Editing a minibinder against MraZ

The binder covers a largely helical surface of the bacterial transcriptional regulator MraZ, where hydrophobic side chains lie among acidic and polar ones. It is a 70-residue minibinder that meets this surface mainly with its first and third helices.

Target sequence: MGKSGIYQHIEDNFMYRGCSKISIDSKGRLAVPSRYRALILEQAQNNLVITLNPLDRSLYLYPLPEWEIIEDKLAALSDFDKQSRRTKQMMRGYANDCQLDSQGRILIPKELRGHAELSRQAIILGQGNKFEIWNEKTWEKQRDDWLESVGDESTSSSSDSLRSLSL

Starting binder sequence: PPASLSRPSRQMRRNRREFREAYRLVRRLRASGSFEGMTEEEALALLQRELNVPPSNKFMKYFFMRLIRQ

Predicted starting complex, target first:
Amino acid sequence: MGKSGIYQHIEDNFMYRGCSKISIDSKGRLAVPSRYRALILEQAQNNLVITLNPLDRSLYLYPLPEWEIIEDKLAALSDFDKQSRRTKQMMRGYANDCQLDSQGRILIPKELRGHAELSRQAIILGQGNKFEIWNEKTWEKQRDDWLESVGDESTSSSSDSLRSLSL
Amino acid sequence: PPASLSRPSRQMRRNRREFREAYRLVRRLRASGSFEGMTEEEALALLQRELNVPPSNKFMKYFFMRLIRQ
């Protein structure tokens, strides 16, 4: 008995996609877009982990089961590799448990709002197994800068960088 | 301060323990070659049996499938 459509359906349910403009209130709460809420309830019983993105001024928001996978991978990184040590320190050290409330909102800790320079206008991106949260203006500038850097990428050692994208 | 401190809910702590035990079991089974030759359905059934998780638990089923497909 080989593969079945059941596993295909389950695989689709673990993928978060899309880009949404959102607001952050004066207490630092944001409402997760309603289209994700049923899956977050089903996948994670509304339990999430928020941490900083060590590579950009943004935040990662993981459903709890995905965070446990990521944390184990982080724990396996070598402490003797400087980049690996920094990634471990930042992502594990700034990880905060949170839960969707009855209105589908989460509270972003103050220190994480500072890291991502969050204001009232923000962006949430679905990125497969997690979300990213960005200041809206910062996101737009990063997007534009990346689009303008095409020529620079043609002369770099991009093959090693592309191989690291699978993590 | 104690009044503003939130701690993980009992549910969240229980879920975290379940995920960690499942992840450890999968790592052990992969290291021993126990999944070789199994379909995804067979691997799922093995995990459900070993961890005493009923097939009706969709919450753990999603996590098991995520681990199997790593």
């Amino acid at each position: 008995m080989g593969k079945s459509g059941i596993y295909q359906h389950i695989e689709d349910n673990f993928m978060y996609r899309g880009c949404s403009k959102i607001s952050i209130d004066s207490k630092g709460r944001l409402a997760v877009p309603s289209r994700y809420r049923a899956l977050i309830l089903e996948q994670a019983q509304n339990n999430l982990v928020i941490t900083l993105n060590p590579l950009d001024r943004s935040l990662y928001l993981y459903p709890l089961p995905e965070w446990e996978i990521i944390e184990d991978k982080l724990a396996a990184l070598s402490d003797f590799d400087k980049q690996s040590r920094r990634t471990k320190q930042m992502m594990r050290g700034y990880a905060n448990d949170c839960q969707l409330d009855s209105q589908g909102r989460i509270l972003i800790p103050k220190e994480l709002r500072g890291h991502a320079e969050l204001s009232r206008q923000a962006i949430i991106l679905g990125q497969g197994n997690k979300f990213e949260i960005w200041n809206e203006k910062t996101w737009e500038k990063q997007r534009d800068d990346w689009l303008e850097s095409v020529g620079d990428e043609s002369t770099s050692s991009s093959s090693d960088s592309l191989r690291s994208l699978s993590l | 301060p104690p009044a503003s401190l939130s701690r993980p809910s009992r549910q969240m702590r229980r879920n975290r323990r379940e995920f960690r035990e499942a992840y450890r079991l999968v790592r052990r089974l992969r290291a021993s070659g126990s999944f070789e030759g199994m379909t995804e359905e067979e691997a799922l059934a093995l995990l459900q049996r070993e961890l005493n998780v009923p097939p009706s638990n969709k919450f753990m089923k999603y996590f098991f499938m995520r681990l199997i497909r790593q």

All structures and binding outcomes here are computed predictions, not measurements. Each trial edits the working design, the best binder so far, and is compared with it. Edited residues always belong to the binder, and the residues they touch belong to the target.

The first trial changes Phe63 to Arg and Arg66 to Gln in the third helix. Phe63 rests on the target's Pro65 and Ile69, while Arg66 lies against Phe14 and Ile69 and forms a salt bridge with Glu66. The edits leave the predicted hold on the target far looser. No reliable pose emerges, and they are dropped. Putting a charge on a hydrophobic patch and removing a salt bridge could both contribute.

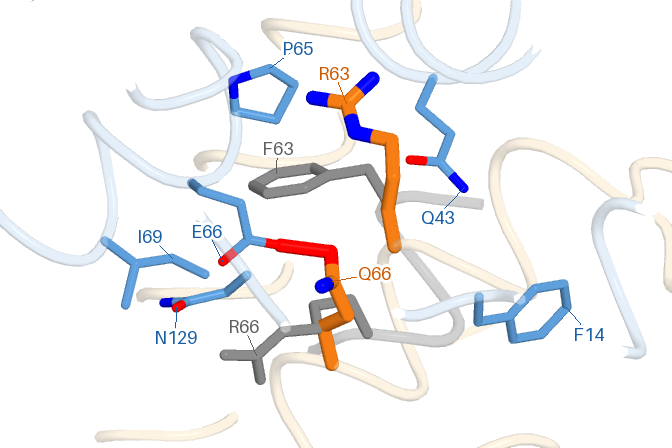
Phe63 to Arg and Arg66 to Gln near the target's Pro65, Glu66 and Ile69, with old side chains gray, new ones orange and target residues blue. Throughout, dashed lines are the polar contacts of just the one model drawn; the text goes by what most predictions agree on, which may be fewer bonds.

Trial 2 changes Arg20 to Tyr and Glu40 to Tyr. Arg20, in the first helix, pairs with the target's Glu68; Glu40, in the second, has no lasting contact. If these edits are made, predicted binding is far poorer, and neither is kept. The binder has no dependable placement. Losing the charge that faces Glu68 is a plausible cause, though the effect of Tyr40 cannot be separated.

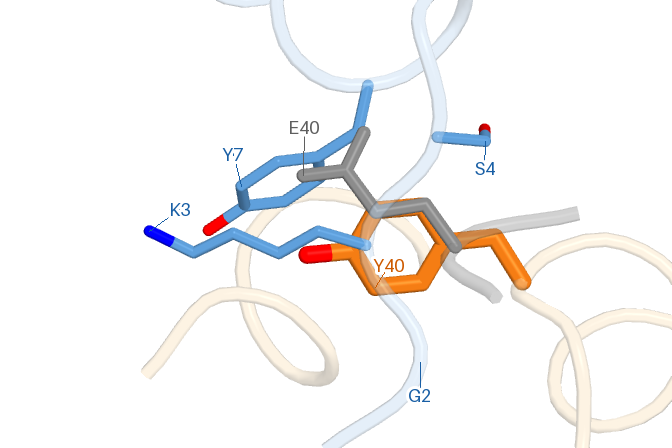
Glu40 to Tyr near the target's Lys3, Ser4 and Tyr7.

Trial 3 changes Arg16 to Tyr and Lys61 to Arg. Arg16 leans on the target's Leu64 and forms salt bridges with Glu68 and Asp97, whereas Lys61 has no steady partner. With the working design as the baseline, the edits sharply lower predicted affinity and are discarded. The pose becomes uncertain. Tyr16 is the likelier culprit, since a neutral ring cannot balance the neighbouring carboxylates.

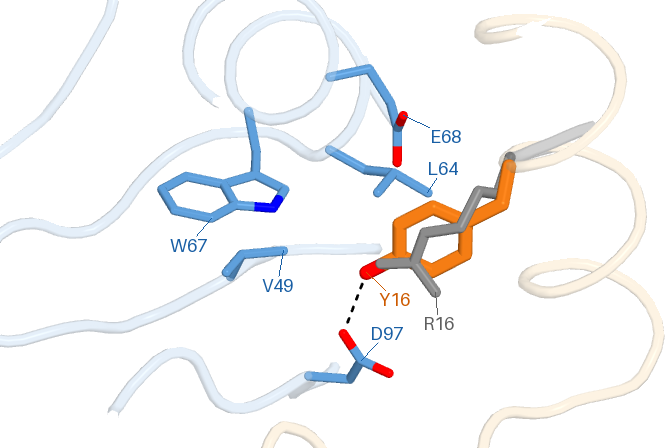
Arg16 to Tyr near the target's Leu64, Glu68 and Asp97.

Trial 4 changes Phe59 to Met in the third helix, where the ring lies across the target's Gln43, Ala44 and Gln45. The edit leaves the modelled hold far tighter and enters the working design. Met59 keeps those contacts, reaches Pro65 and makes a backbone-to-backbone hydrogen bond with Glu42. The pose shifts: the binder's Tyr62 gains the target's Pro65 and Glu66, although the first helix loses some contacts, including the Arg20 salt bridge. A slimmer side chain probably lets the third helix settle more closely.

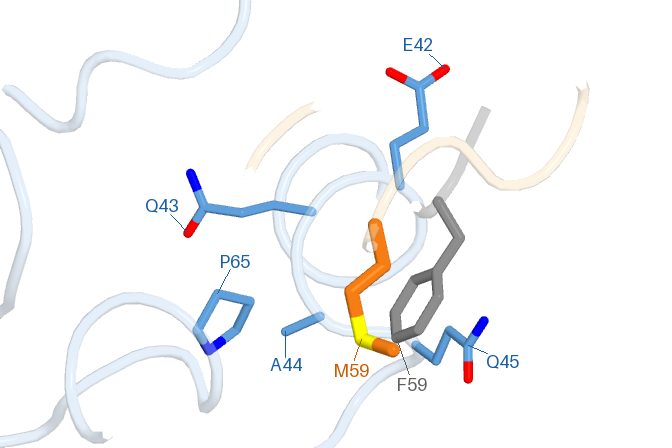
Phe59 to Met beside the target's Glu42 to Gln45 and Pro65.

Trial 5 changes Ser4 to Gly, Ser6 to Gly, Asn15 to Leu and Met59 to Thr. The loop serines make little or no contact, Asn15 now only grazes the target's Gln45, Asn47 and Leu64, and Met59 sits as just described. With these edits, binding is expected to be better, and all four are carried forward. Leu15 rests on Gln45, Thr59 hydrogen-bonds to Gln45 and the Glu42 backbone, and the glycines have no steady partners. The pose shifts again, restoring the binder's Arg20 salt bridge but costing Tyr62 some contacts. A small hydroxyl-bearing residue may suit this polar stretch, but no single edit can take the credit.

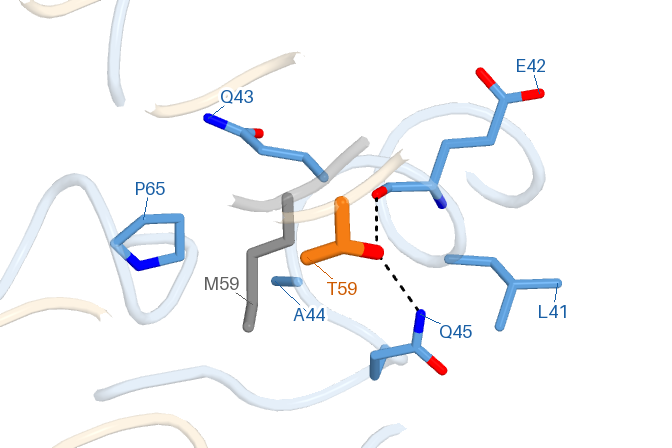
Met59 to Thr beside the target's Glu42 and Gln45.

Trial 6 changes Leu15 to Ile, Lys61 to His, Arg66 to Phe and Leu67 to Phe. The old residues meet the target's Gln45, Tyr7, Glu66 and Ile69, respectively. Against the working design, the edits greatly lower computed affinity and are set aside. No trustworthy pose is found. The paired rings may crowd the helix around Ile69, and Phe66 cannot form a salt bridge, but the other edits could also matter.

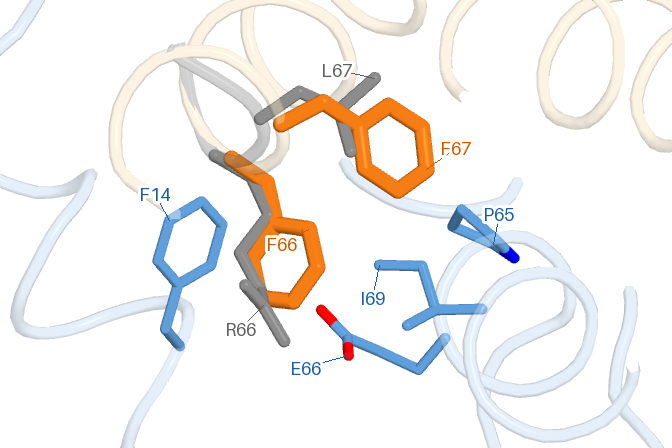
Arg66 to Phe and Leu67 to Phe, with the variant laid onto the earlier pose, near the target's Glu66 and Ile69.

Trial 7 changes Tyr23 to Met and Arg27 to Lys in the first helix. Tyr23 lies against the target's Ile69 and Asp72, and Arg27 forms a salt bridge with Asp72. The edits leave the predicted hold tighter, and both join the working design. Met23 nestles against Glu68 and Ile69, while Lys27 preserves the salt bridge. The binder's Tyr62 also recovers the target's Pro65 and Glu66. Replacing the large ring may help both helices sit well, although the two edits are not tested apart.

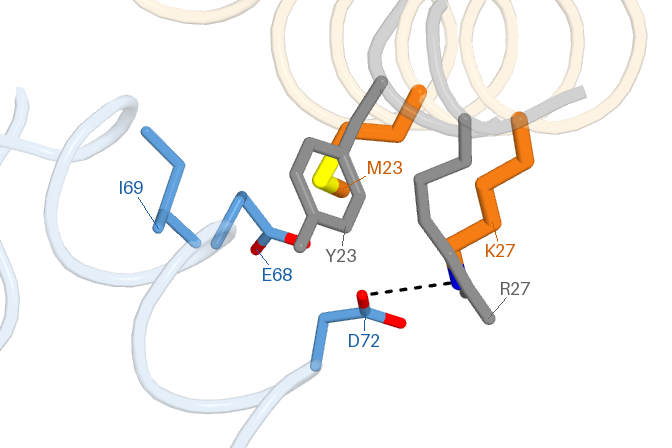
Tyr23 to Met and Arg27 to Lys near the target's Glu68, Ile69 and Asp72.

Trial 8 changes Phe19 to Ile, Met23 to Ile, Lys27 to Arg and Glu36 to Asp. Phe19 covers the target's Leu64, Pro65 and Glu68, Met23 meets Glu68 and Ile69, Lys27 pairs with Asp72, and Glu36 has no regular partner. If these edits are made, modelled binding is comparable, so the working design stands. Positions 19, 23 and 27 keep the same partners, suggesting that hydrophobic character and charge matter more here than exact shape.

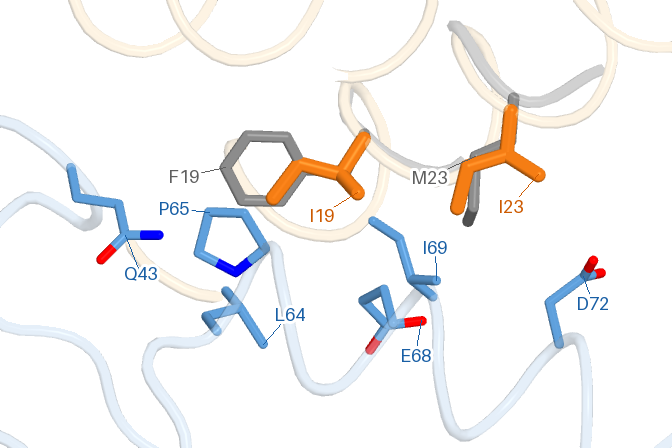
Phe19 to Ile and Met23 to Ile near the target's Leu64, Pro65, Glu68 and Ile69.

Trial 9 changes Phe19 to Leu, at the contact with the target's Leu64, Pro65 and Glu68. The edit keeps predicted affinity at baseline and is not adopted. Leu19 covers the same residues, so this patch apparently does not require an aromatic ring.

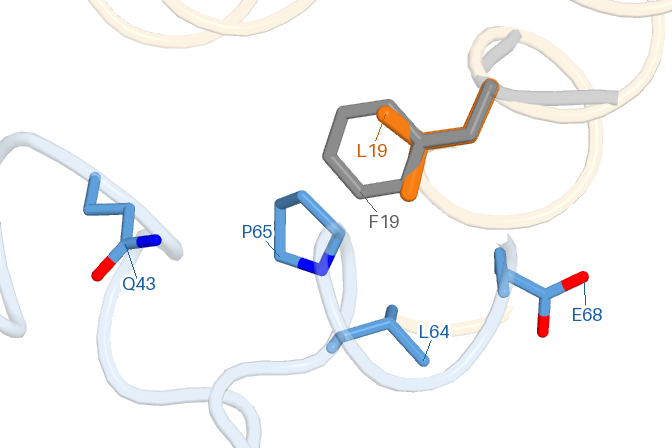
Phe19 to Leu near the target's Leu64, Pro65 and Glu68.

Trial 10 changes Gln11 to Ser, early in the first helix. Gln11 hydrogen-bonds to the target's Gln45, Asn47 and Gln99. The edit leaves the computed hold about as it was, and Gln11 stays. Ser11 only brushes Gln99. The lost hydrogen bonds may be worth little because water can satisfy the same groups.

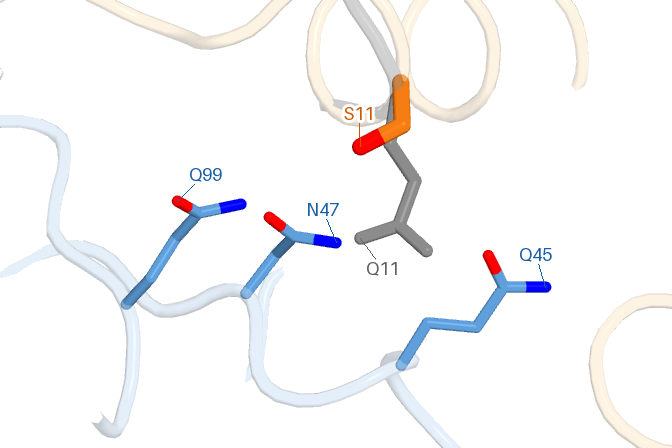
Gln11 to Ser near the target's Gln45, Asn47 and Gln99.

Trial 11 changes Pro8 to Phe, Glu41 to Met, Leu44 to Ile and Phe63 to Leu. Pro8 grazes the target's Asp97, the two second-helix residues have no steady contact, and Phe63 rests on Pro65 and Ile69. With these edits, binding is expected to be comparable, and none is kept. Phe8 reaches Gln99, while Leu63 holds Ile69 but gives up Pro65. These changes may offset each other, or each may matter little.

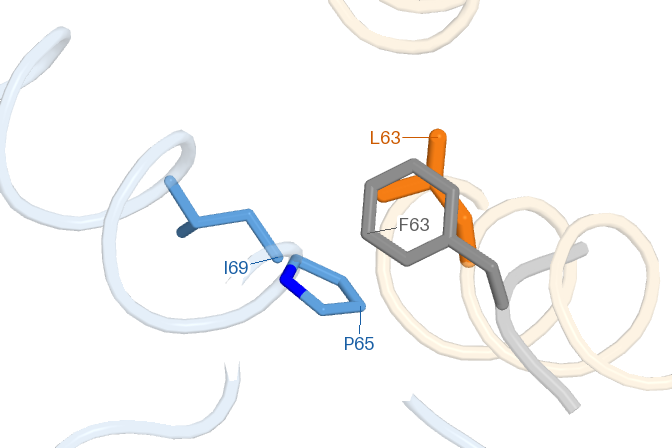
Phe63 to Leu near the target's Pro65 and Ile69.

Trial 12 changes Gln11 to Thr, at the hydrogen bonds with the target's Gln45, Asn47 and Gln99. Predicted affinity remains at baseline, and the working design is unchanged. The pose shifts, and Thr11 merely skims Gln45 and Asn47. As with serine, the hydrogen bonds seem dispensable.

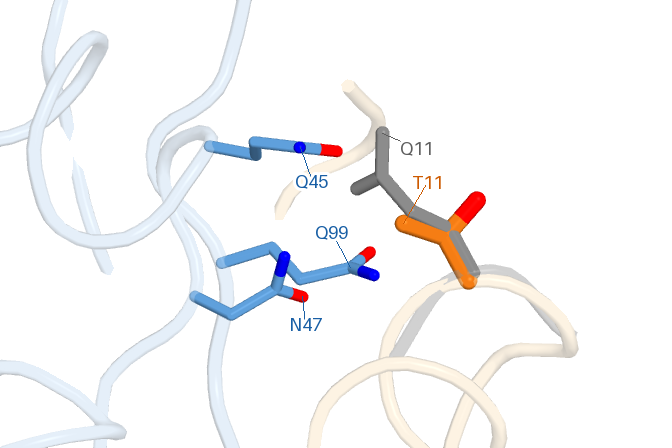
Gln11 to Thr near the target's Gln45, Asn47 and Gln99.

Trial 13 changes Leu15 to Tyr and Lys27 to Glu. Leu15 rests on the target's Gln45, and Lys27 pairs with Asp72. The edits leave the modelled hold far looser and are dropped. Tyr15 spreads over Ala44, Gln45, Leu64 and Pro65 and hydrogen-bonds to the Gln43 backbone, but Glu27 puts a negative charge beside Asp72. The pose shifts and the binder's Tyr62 loses contacts. Repulsion is a likely cause, though the bulky Tyr15 may also displace the binder.

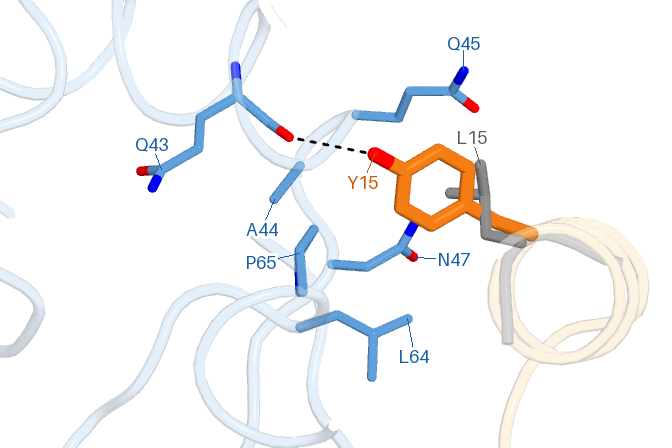
Leu15 to Tyr near the target's Gln43 to Gln45, Leu64 and Pro65.

Trial 14 changes Leu5 to Ala and Ser9 to Thr in the N-terminal loop. Leu5 lies on the target's Pro109, and Ser9 grazes Asn47 and Gln99. If these edits are made, predicted binding is comparable, so neither is taken up. Ala5 only brushes Leu107, and Thr9 behaves like the serine. The Pro109 contact appears to contribute little.

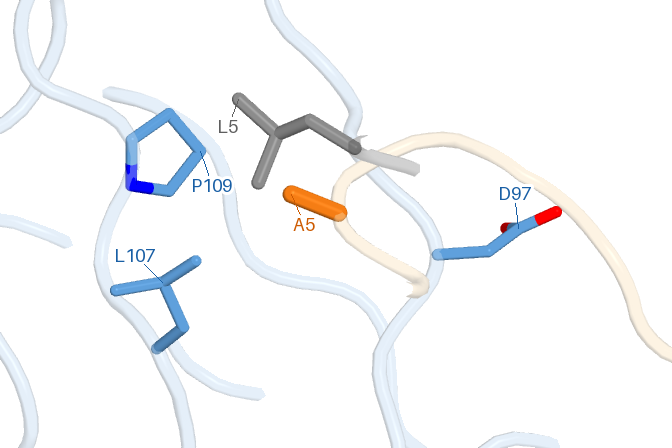
Leu5 to Ala near the target's Leu107 and Pro109.

Trial 15 changes Phe63 to Leu alone, over the target's Pro65 and Ile69. The edit keeps computed affinity at baseline, and Phe63 is retained. Leu63 again touches only Ile69, which the binder's Leu67 now lets go, while Thr59 gains a backbone hydrogen bond with the target's Glu42. A smaller hydrophobic side chain seems sufficient here.

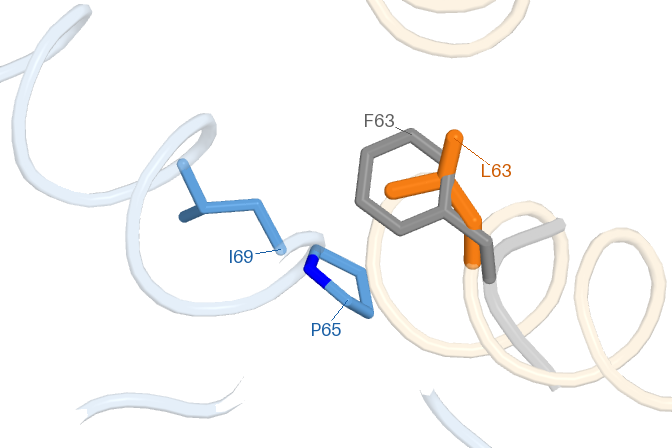
Phe63 to Leu beside the target's Pro65 and Ile69.

Trial 16 changes Leu15 to Lys and Arg66 to Gln. Leu15 meets the target's Gln45, while Arg66 lies on Ile69 and forms a salt bridge with Glu66. The edits leave the predicted hold looser and are discarded. Lys15 still rests on Gln45, and Gln66 keeps Ile69 but offers Glu66 only a neutral hydrogen bond. The weaker pairing may explain the decline, as may a charge at position 15.

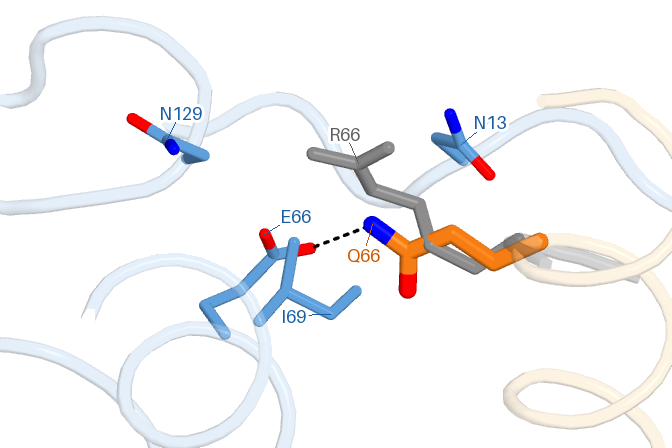
Arg66 to Gln near the target's Glu66 and Ile69.

Trial 17 changes Leu5 to Val and Glu40 to Arg. Leu5 lies on the target's Pro109, and Glu40 skims Tyr7. With these edits, binding is expected to be comparable, and the working design stands. Neither new residue has a lasting contact, which suggests that both positions are peripheral.

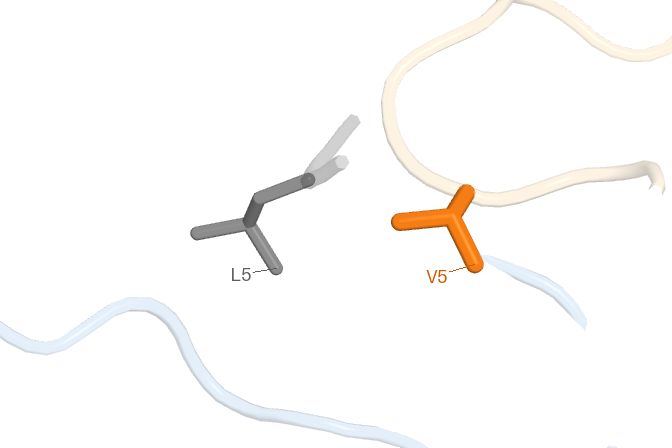
Leu5 to Val, with the old binder laid onto the new pose and no target residue close enough to draw.

Trial 18 changes Leu5 to Met, Lys58 to Val, Lys61 to Asn and Arg69 to Tyr. Leu5 meets the target's Pro109, Lys58 leans on Glu42, Lys61 has no steady partner here, and Arg69 forms a salt bridge with Glu11. Modelled affinity stays at baseline, and the edits are not kept. Val58 still meets Glu42, while Met5 and Tyr69 only graze the target. The lost salt bridge may be minor, or offset by new packing on the target's His9 and Ile10.

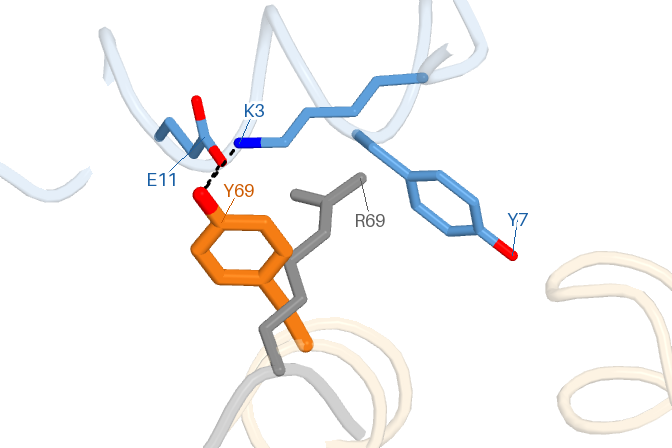
Arg69 to Tyr near the target's Lys3, Tyr7 and Glu11.

Trial 19 changes Thr39 to His, at a loop position with no regular target contact. The edit leaves the predicted hold as it was and is not adopted. His39 finds no steady partner either, which probably explains the indifference.

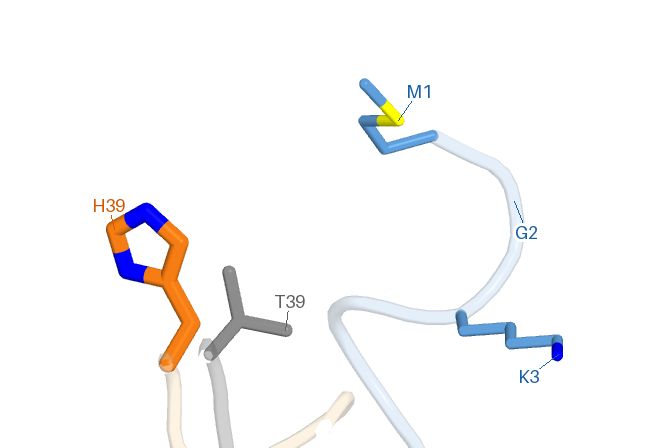
Thr39 to His near the target's Met1, Gly2 and Lys3.

The best design overall is the one from trial 7. It carries Gly4, Gly6, Leu15, Met23, Lys27 and Thr59, has a confidently modelled interface, and is predicted to bind far better than the starting binder.

Final binder sequence: PPAGLGRPSRQMRRLRREFREAMRLVKRLRASGSFEGMTEEEALALLQRELNVPPSNKTMKYFFMRLIRQ

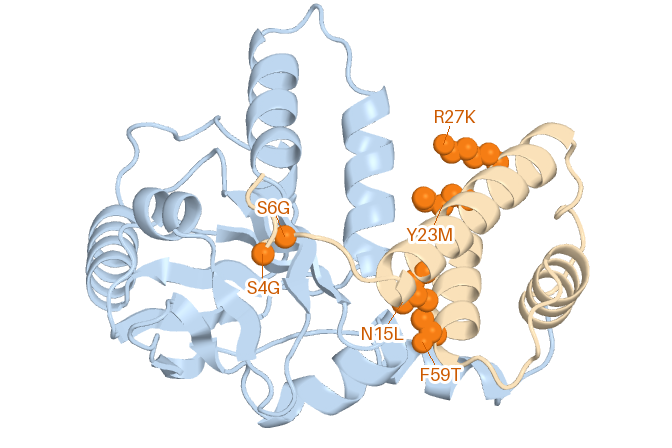
The final complex, with the target pale blue, the binder pale orange and side chains that differ from the start as orange spheres.

The predictions favor a binder that covers the target's Leu64, Pro65 and Ile69 with hydrophobic side chains and meets the surrounding acids with positive charges. On the binder, Phe, Leu or Ile serves at position 19, Met or Ile at 23, and Phe or Leu at 63. Met12, Tyr62 and Leu67 add packing, though none is tested alone. The favored charges are Arg16 facing the target's Glu68 and Asp97, Arg20 facing Glu68, Lys or Arg at 27 facing Asp72, and Arg66 facing Glu66. Every variant that removes one of these fares worse, although each also carries other edits.

The clearest single lesson is at binder position 59, against the target's Glu42 to Gln45, where the predictions prefer Met to Phe and the best design uses the smaller, polar Thr. Leu is the best-supported choice at binder position 15, while positions 5, 11 and 39 appear tolerant. The predictions argue against a bulky ring at 59 and, less directly, against an acid facing the target's Asp72, a charge at binder position 63, and aromatic rings in place of the arginines at 16, 20 and 66.